The target is a bacterial HTH hxlR-type domain-containing protein.

Target sequence: MKAEAEKDERLTCEVETTLKVIGGRWKVLIIRELLSGIKRFGELQRALPGITQKMLTQQLREMEEDGIIHRQVYAQIPPKVEYSLTPLGVSLQPILHAMHEWAVKHYYQTNINQKSQVEPI

Starting binder, an antibody Fv whose residues carry the prefix H: or L: and are numbered sequentially along each chain: VH: EVKLEESGGGLVQAGGSMKLSCVASGFILSGYTMNWVRQSPEKGLEWVAEIKDKRYNYATHYAESVKGRFSISRDDSRSTVYLQMNNLRAEDTGIYYCTRDAPYSASEMVYWGQGTSVTVSS VL: DIVLTQSPASLAVSPGQRATISCRPSESLGPAQALFLNWFQQKPGQPPKLLIYAASNRHSGVPARFTGSGSGTDFSLNIHPMEEDDIAMYFCQQTRNNTITFGGGTKLEIK

Predicted complex (target, then binder):
């Protein structure tokens, strides 16, 4: 058991695999924005106060590599680039629903007066 | 178990006003975006208004057909959503449903109340 | 505003047979935006109930005989085999860019 975990740490917990896909400050917030429609980079950046262009670029690259978003380039003048969720990305909804409901039930009242969010930012 | 119970409907004359209430139980209202949707035989289902939760600074949005006449509000401490309807018209007649959006979704209206009937007479 | 045109307006199907209901948005919902097309069932005297979300995903507790498909401007709800419990109105809904609209509905009856 212990020796097997040390030999293949990337697969020691299936929940950890999911966390690698949605983890960090920004990815769940990007998913939330894309659930309302197709967005361009500037729209995403304006919807995520405090995110830098470099950080948003990196987040989107990672999410595309993980297969949860689609980056569509339209070859026109000027070029148009749009982001949307893939079917795999949409399949994360039940997980995010459960996380939201847990946080509302157990943390909302505790954290309202501190003006802090339950979600990492 | 999630429940939404609408009330306050009835008969009203054109030009009149009416206030609908939606009492929520089985969940903490403050964490969810809420809507009003109405239904009539002539027009079918028609979205009316939404009020977002704290994450969106309680922003409100309205269908064009009711903008300026209807006002959605919420009192999270009473677990209640309201729809104030002013300057009512015959075309506002229908059954008014309160709905809860699923969080992190494409505005999925998973939970619906039983509805309250509004009849606007001319 | 995206207008959803449902057809037929009324449909009668024998038990055990296939019922197919069409929903056509006035503009393409796009490949990823097909995920904003939902289907609702409404039985007499009841509020609408979610059947299918994101064009093809059954909501929890919905029987496998309900299937959704389509993309762009052509979406369908298929019911096979048809059962008496499926007598209802059926509505499609789109939610793209928070502009919520519903189809006109299709009345499904037993033939």
């Amino acid at each position: 058991m212990k020796a097997e975990a040390e030999k293949d740490e990337r697969l020691t917990c299936e929940v950890e695999t999911t966390l690698k896909v949605i983890g960090g400050r920004w990815k769940v917030l990007i998913i939330r924005e894309l659930l309302s429609g197709i967005k361009r980079f500037g729209e995403l950046q304006r919807a995520l106060p405090g995110i830098t262009q470099k950080m948003l670029t990196q987040q989107l690259r990672e999410m595309e590599e993980d297969g949860i978003i689609h980056r569509q380039v339209y070859a026109q003048i000027p070029p148009k680039v749009e982001y949307s969720l893939t079917p795999l990305g949409v399949s994360l909804q039940p997980i995010l629903h459960a996380m939201h409901e847990w946080a509302v039930k157990h943390y909302y009242q505790t954290n309202i007066n501190q003006k802090s969010q339950v979600e990492p930012i | 178990e999630v429940k939404l119970e609408e009330s306050g409907g009835g008969l009203v004359q054109a030009g009149g006003s009416m206030k609908l209430s939606c009492v929520a139980s089985g969940f903490i209202l403050s964490g969810y975006t809420m809507n009003w949707v109405r239904q009539s035989p002539e027009k079918g289902l028609e979205w009316v208004a939404e009020i977002k939760d704290k994450r969106y600074n309680y922003a409100t949005h309205y269908a064009e057909s009711v903008k300026g006449r209807f006002s959605i509000s919420r009192d999270d401490s009473r677990s209640t959503v309201y729809l104030q309807m002013n300057n009512l018209r015959a075309e506002d007649t229908g059954i008014y449903y309160c709905t809860r959006d699923a969080p992190y979704s494409a505005s999925e209206m998973v939970y619906w109340g039983q509805g309250t009937s509004v009849t606007v007479s001319s | 505003d995206i207008v959803l045109t449902q057809s037929p307006a009324s449909l009668a199907v024998s038990p055990g047979q296939r019922a197919t209901i069409s929903c056509r948005p006035s503009e393409s919902l796009g490949p990823a935006q097909a995920l904003f097309l939902n289907w609702f069932q409404q039985k007499p005297g009841q509020p609408p109930k979610l059947l299918i979300y994101a064009a093809s995903n059954r909501h929890s507790g919905v029987p496998a005989r309900f299937t959704g498909s389509g993309s762009g401007t052509d979406f369908s709800l298929n019911i096979h085999p048809m059962e008496e419990d499926d007598i209802a109105m059926y509505f499609c809904q789109q939610t793209r860019n928070n502009t919520i609209t519903f189809g006109g509905g299709t009345k499904l009856e037993i033939k």

Every structure and every binding outcome described here comes from a computer model; nothing has been measured at the bench.

## Design 1: H:G31->D / H:Y56->I / H:Y104->L

We begin with three changes in the heavy chain. In CDR-H1, G31 uses its backbone to hydrogen-bond the target's H100. In CDR-H2, Y56 lies against the target's R32. In CDR-H3, Y104 covers a patch made of R32, L35, L96 and H100. The changes put an acid at 31 and aliphatic side chains at 56 and 104.

Together they are predicted to be strongly damaging, and the starting binder remains the template. The model finds no placement it trusts for this variant, so we cannot say what the new residues touch. Losing the aromatic ring at 104 may contribute, but three changes made at once cannot be separated.

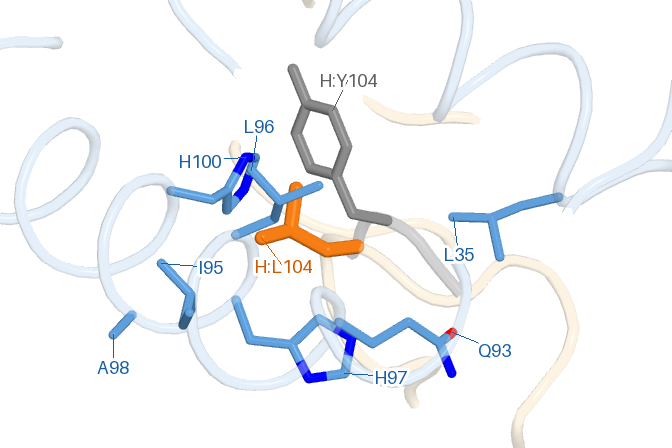
H:Y104->L laid onto the earlier design's pose, with target residues including L35, L96, H97 and H100; the old side chain is gray, the new one orange and the target blue. Only one of the repeated predictions is pictured each time, with dashes for its possible hydrogen bonds; the text counts only contacts that most of the models share.

## Design 2: H:R100->F / L:L35->I / L:N98->G

Now both chains change. H:R100, in CDR-H3, forms a salt bridge with the target's E101. L:L35, in CDR-L1, rests on V90, and L:N98, in CDR-L3, only grazes S36. Phenylalanine removes a charge, isoleucine reshapes a greasy side chain, and glycine removes a side chain altogether.

This combination is predicted to be damaging, so the template is unchanged. Again the variant has no reliable pose. Phenylalanine cannot pair with an acid as arginine does, which is a plausible cost, though the light-chain changes may share the blame.

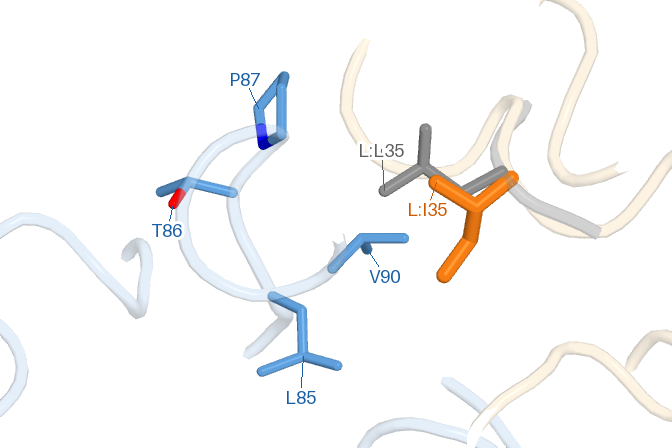
L:L35->I laid onto the earlier design's pose, with target residues L85, T86, P87 and V90.

## Design 3: L:F36->S

Here is a single change. L:F36 sits in CDR-L1 and packs its ring against the target's S36 and G37, where a helix gives way to a loop. Serine is much smaller, and polar.

The swap is predicted to be damaging, and we keep the same template. No dependable pose emerges, so the new contacts stay unknown. The likely reason is size: serine has too little surface to replace what the ring covers.

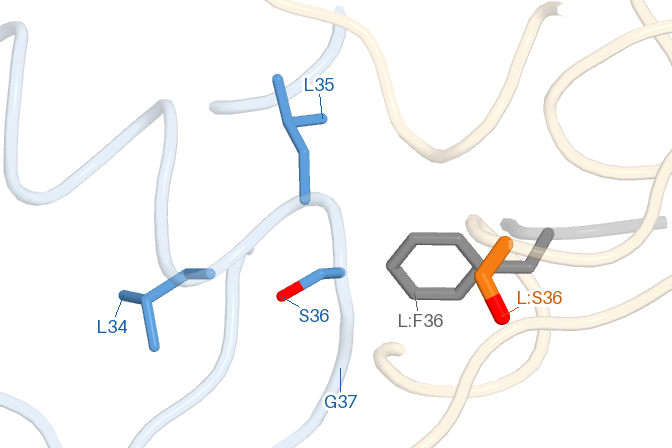
L:F36->S beside target residues L34, L35, S36 and G37.

## Design 4: H:R55->S

H:R55, in CDR-H2, sits close to the target's R32, so two positive charges face each other. Serine is short and uncharged.

Alone, this change is predicted to be highly advantageous, and it becomes the new template. S55 now hydrogen-bonds R32, and the binder shifts on the target. H:Y32 reaches V104, while H:Y104 packs on H97 and its side chain hydrogen-bonds the backbone of V28. There are losses too: H:I28 leaves V104, H:P103 leaves H97, and the H:R100 salt bridge with E101 disappears. Relief of charge repulsion probably explains much of the gain.

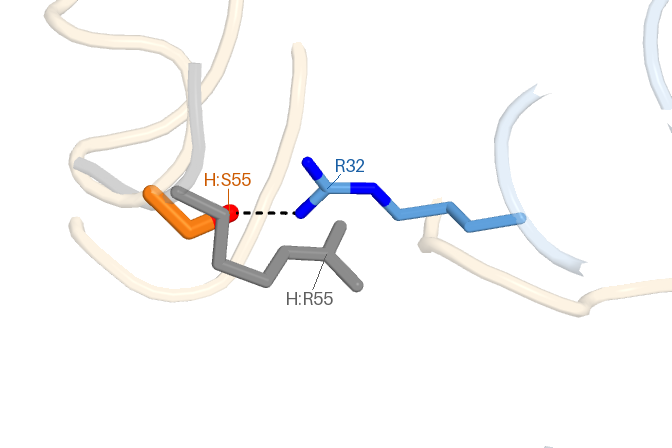
H:R55->S at the target's R32, with the old binder laid onto the new pose.

## Design 5: H:I28->L / H:S55->T / L:R58->L

In the shifted pose, H:I28 in CDR-H1 packs on the target's Y107 and Y108. H:S55 holds its hydrogen bond to R32. L:R58, in CDR-L2, has no steady contact with the target. The changes are modest in the heavy chain, while the light chain trades a charge for a greasy side chain.

The set is predicted to be advantageous and is carried forward. L28 keeps both tyrosines, T55 now packs on L29 instead of bonding R32, and L58 still touches nothing steadily. Nearby, H:D53 forms a salt bridge with R32, and H:Y56 packs on and hydrogen-bonds E33. That new charge pairing may help, but no single change earns the credit.

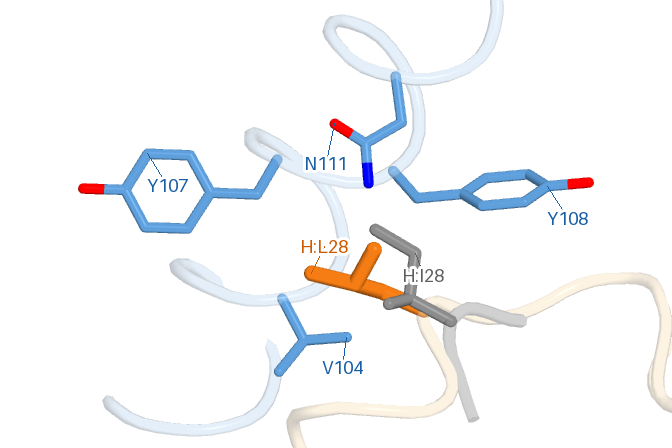
H:I28->L among target residues V104, Y107, Y108 and N111.

## Design 6: H:Y56->W

H:Y56 now packs on the target's R32, E33 and A47, and hydrogen-bonds E33. Tryptophan keeps an aromatic surface but is larger.

The model calls this strongly damaging, and the template stays put. W56 still packs on R32 and E33, but it loses A47 and the hydrogen bond. H:T55 returns to hydrogen-bonding R32 and gives up L29, while L:L35 picks up the target's L35. The extra bulk may be hard to accommodate, though the contacts alone do not explain so large a drop.

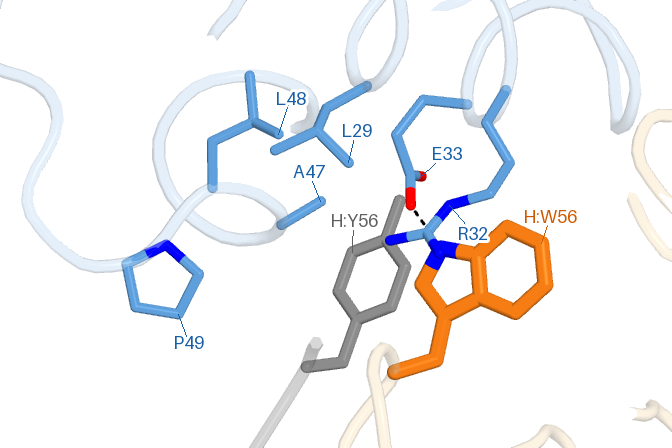
H:Y56->W near target residues including R32, E33, A47 and P49.

## Design 7: L:N97->D

L:N97, in CDR-L3, meets the target's S36 through a hydrogen bond between the two backbones. Aspartate is nearly the same size but carries a negative charge.

This one is predicted to be tolerated, with no real difference in rank, so it is not adopted. D97 keeps the backbone bond to S36, and the only listed loss is H:Y56 packing on A47. That fits a position whose main contact does not depend on its side chain.

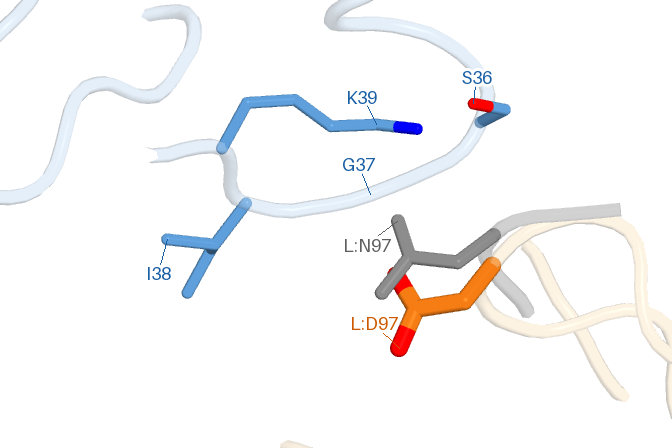
L:N97->D beside target residues S36, G37, I38 and K39.

## Design 8: H:Y32->F / L:P31->A / L:N98->G

H:Y32, in CDR-H1, packs on the target's H100, E101 and V104 and hydrogen-bonds E101. Phenylalanine keeps the ring and removes the hydroxyl. L:P31 has no steady target contact, and L:N98 barely reaches S36.

As a group, these changes are predicted to be strongly damaging; the template does not move. F32 still packs on H100 and V104 but has lost E101. A31 remains without a steady contact, and G98 just brushes S36 and K39. The missing hydroxyl is a natural suspect, since phenylalanine cannot make tyrosine's hydrogen bond, but the light-chain changes came along with it.

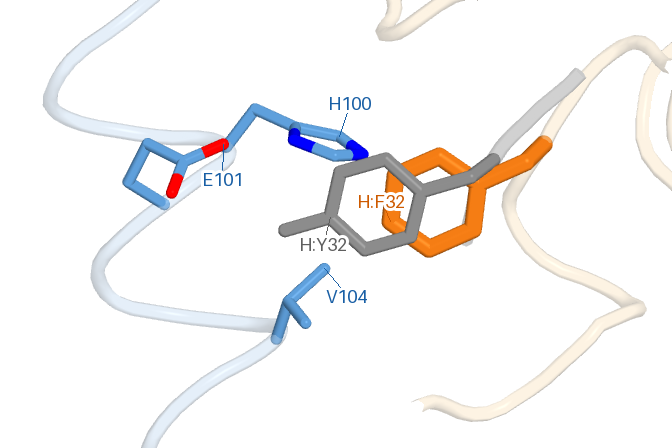
H:Y32->F with target residues H100, E101 and V104.

## Design 9: H:Y56->L

We return to H:Y56, which in the template packs on R32, E33 and A47 and hydrogen-bonds E33. Leucine is smaller, nonpolar and has no ring.

The change is predicted to be advantageous, and the template now carries L56. Its own contacts shrink to packing on R32. Elsewhere, H:N57 gains packing on P49, while H:K52 comes near R32, like charge to like. The contact list does not account for the improvement; perhaps a smaller side chain simply fits this spot more easily.

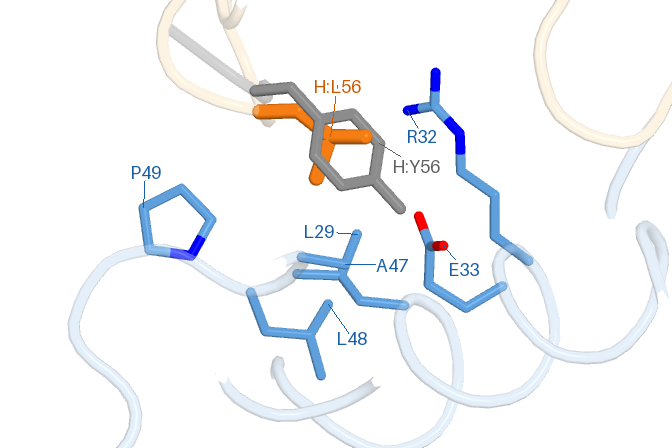
H:Y56->L near target residues including R32, E33, A47 and P49.

## Design 10: H:L28->I / H:G31->I / L:N97->D

H:L28 packs on the target's Y107 and Y108. H:G31 makes its backbone hydrogen bond to H100. L:N97 pairs backbone to backbone with S36 and also packs on K39. Two branched side chains and one acid go in.

The trio is predicted to be strongly damaging, and the template holds. The binder shifts: I28 touches Y108, Q109 and I112, I31 packs on V104, and D97 loses steady contact. H:Y32 gives up E101 and V104, and H:T33 no longer hydrogen-bonds R32. New contacts, including a salt bridge from H:K52 to E33, do not compensate. Adding bulk where glycine sat may force the shift, but the three effects are mixed.

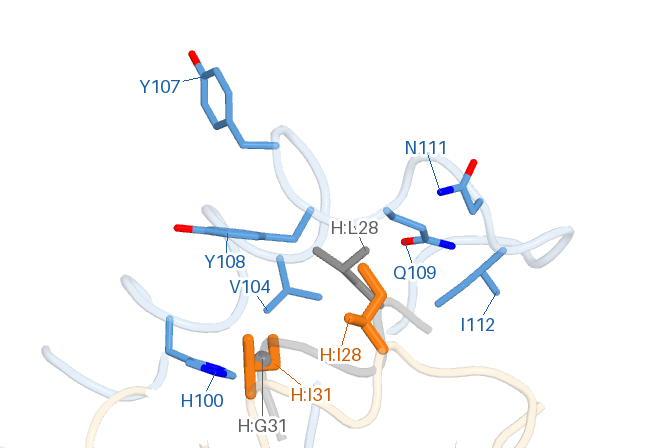
H:L28->I / H:G31->I among target residues including H100, V104, Y107 and Y108.

## Design 11: H:L56->K / H:Y104->W / H:A106->S

H:L56 packs on the target's R32. H:Y104 packs on V28, R32, L96 and H97; its side chain hydrogen-bonds V28's backbone, and its own backbone bonds Q93. H:A106, also in CDR-H3, barely meets Q93.

Strongly damaging is the prediction for this combination, so we go back to the template. K56 finds a salt bridge with E33 but also sits near the positive R32. W104 keeps V28, R32 and L96 and hydrogen-bonds H100, while S106 bonds the backbone of L35. The pose shifts, and H:Y32 loses V104. Placing another positive charge near R32 is one likely cost, with no way to isolate it here.

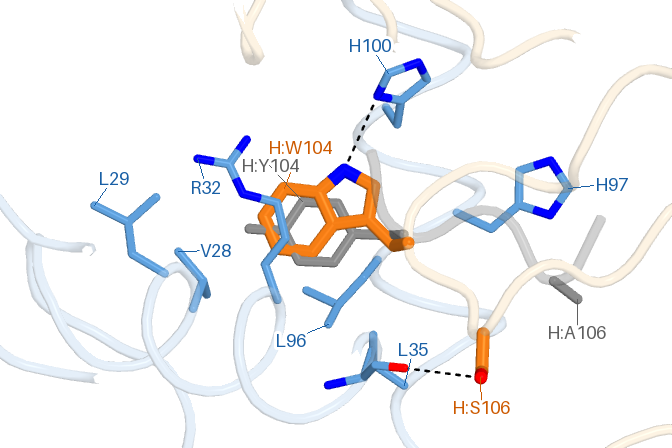
H:Y104->W / H:A106->S near target residues including V28, R32, L96 and H100.

## Design 12: H:G26->M / H:A102->P / H:S105->A

H:G26, in CDR-H1, hydrogen-bonds the target's Y108 through its backbone. In CDR-H3, H:A102 lightly touches H97 and E101, and H:S105 lightly touches Q93 and H97.

Taken together, the changes are predicted to be strongly damaging, and the template survives. M26 has no steady contact, P102 only skims H97, and A105 only skims L35. On the light chain, F36 leaves S36 and N97 loses its backbone bond there. Methionine's bulk could disturb the glycine's backbone contact, but this design cannot single it out.

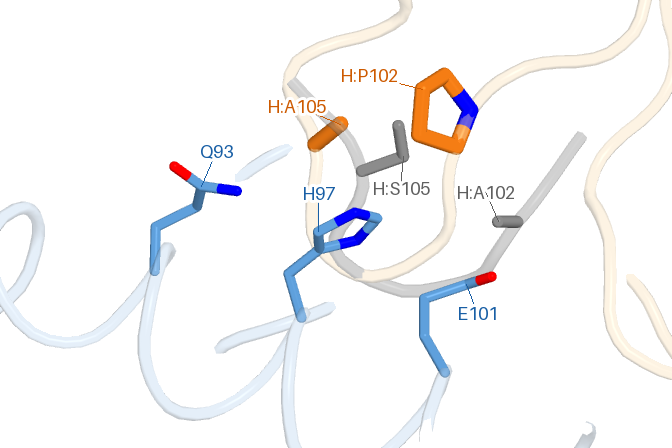
H:A102->P / H:S105->A beside target residues Q93, H97 and E101.

## Design 13: H:Y104->K

H:Y104 is tested alone this time. It still packs on the target's V28, R32, L96 and H97, with its side chain bonding V28's backbone and its own backbone bonding Q93. Lysine replaces the ring with a flexible, positively charged chain.

The result is predicted to be strongly damaging, leaving the template as it was. No trustworthy pose appears, so the new contacts are unknown. Lysine lacks the aromatic surface and brings positive charge towards R32, and either could plausibly hurt.

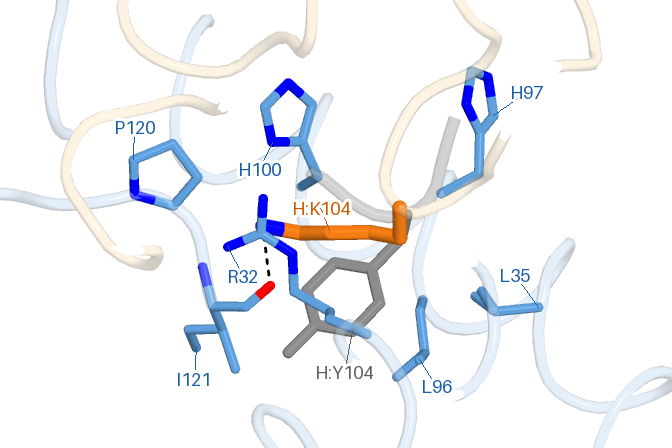
H:Y104->K near target residues including R32, L35, L96 and H97.

## Design 14: H:G31->N

Now H:G31 changes by itself. Its backbone hydrogen bond to the target's H100 is the contact to watch as asparagine adds a polar side chain.

Even alone, the change is predicted to be strongly damaging, and it is set aside. N31 packs on V104 but no longer bonds H100, and H:Y32 loses its hydrogen bond to E101. L:F36 gains L35. The likely reason is size: this spot seems to have little room for a side chain.

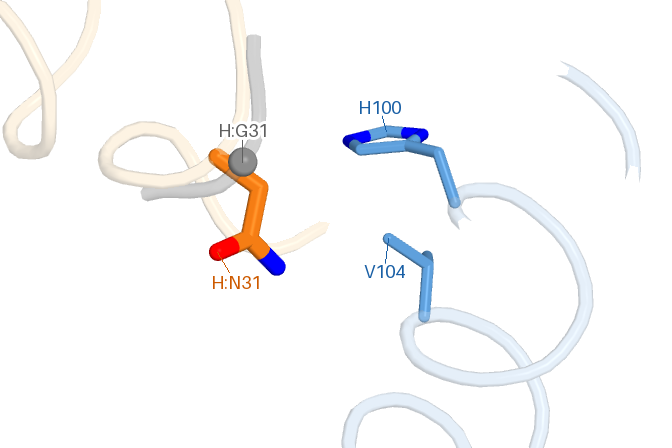
H:G31->N with target residues H100 and V104.

## Design 15: H:G26->R / H:F27->M / L:R96->P

H:G26 again offers its backbone bond to the target's Y108. Its neighbour H:F27 barely meets Y108, and L:R96, in CDR-L3, barely meets S36.

The group is predicted to be strongly damaging, and the template is retained. R26 packs on V118, while M27 and P96 have no steady contact. The pose shifts: H:L28 swaps Y107 for V104 and I112, and H:P103 leaves R32. Arginine is far bulkier than glycine, which may drive the shift, but the changes are not separated.

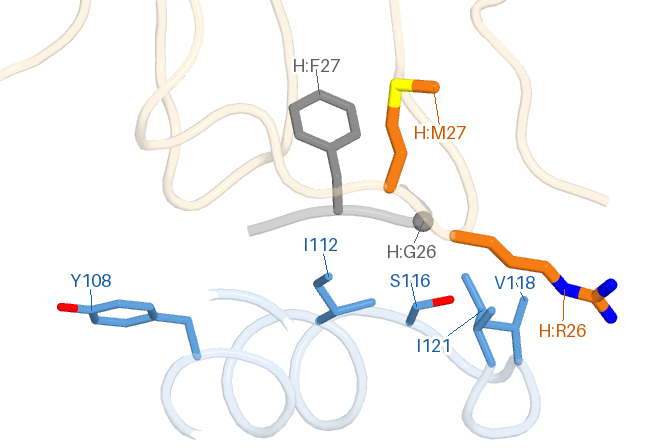
H:G26->R / H:F27->M near target residues including Y108, I112 and V118.

## Design 16: L:N98->W

L:N98 lightly touches the target's E33, S36 and K39. Tryptophan offers a much larger, aromatic surface.

It is predicted to be tolerated, about level with the template, and is not carried forward. W98 packs on E33 and K39, and H:S105 gains packing on H97. More contact does not bring a better rank here, and the contacts do not say why.

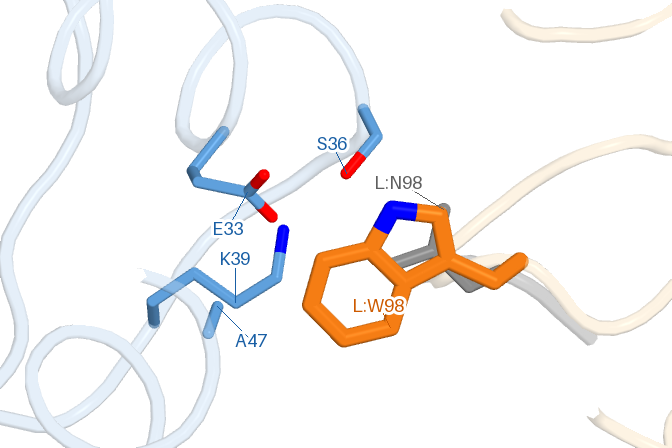
L:N98->W with target residues E33, S36, K39 and A47.

## The design that stands

The best design overall is the template set by design 9. It differs from the start by H:I28->L, H:R55->T, H:Y56->L and L:R58->L, and is predicted to be far better than the starting binder.

Final binder: VH: EVKLEESGGGLVQAGGSMKLSCVASGFLLSGYTMNWVRQSPEKGLEWVAEIKDKTLNYATHYAESVKGRFSISRDDSRSTVYLQMNNLRAEDTGIYYCTRDAPYSASEMVYWGQGTSVTVSS VL: DIVLTQSPASLAVSPGQRATISCRPSESLGPAQALFLNWFQQKPGQPPKLLIYAASNLHSGVPARFTGSGSGTDFSLNIHPMEEDDIAMYFCQQTRNNTITFGGGTKLEIK

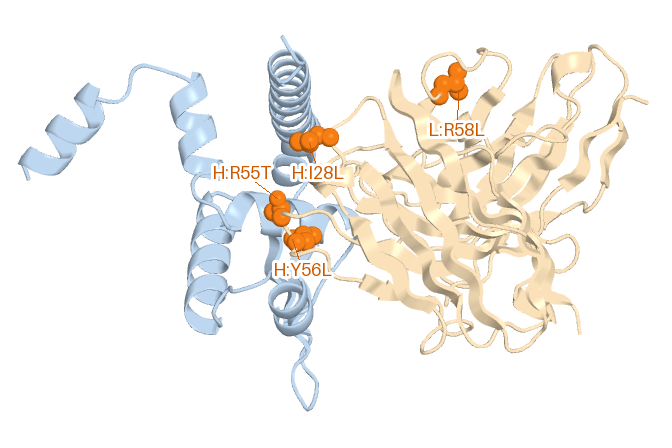
The whole final complex, with the target pale blue, the binder pale orange and the side chains that differ from the start as orange spheres.

## What this target wants from a binder

The predictions favor keeping arginine away from the target's R32. At H:55, a small uncharged side chain does well: serine wins alone, and threonine holds up within a winning group. At H:56, leucine beats tyrosine and tryptophan fails, which points to a mid-sized nonpolar residue. Isoleucine and lysine there appear only in losing groups, so their own effects stay open.

H:Y104 looks central. Lysine fails alone, and leucine and tryptophan fail in company, so tyrosine is the safe choice over V28, R32, L96 and H97. H:G31 should stay glycine: asparagine fails alone, and aspartate and isoleucine fail in groups. The case for glycine at H:26 and tyrosine at H:32 is weaker, because those changes never came alone.

On the light chain, the model favors the broad aromatic ring of L:F36 against S36 and G37. L:97 and L:98 look more forgiving, since aspartate at the first and tryptophan at the second are each tolerated alone. At H:28, leucine sits well on Y107 and Y108, though its own share of the gain is unproven.

What to avoid, then, is extra positive charge beside R32, side chains where H:G31 sits, and the assumption that more contacts mean a better binder.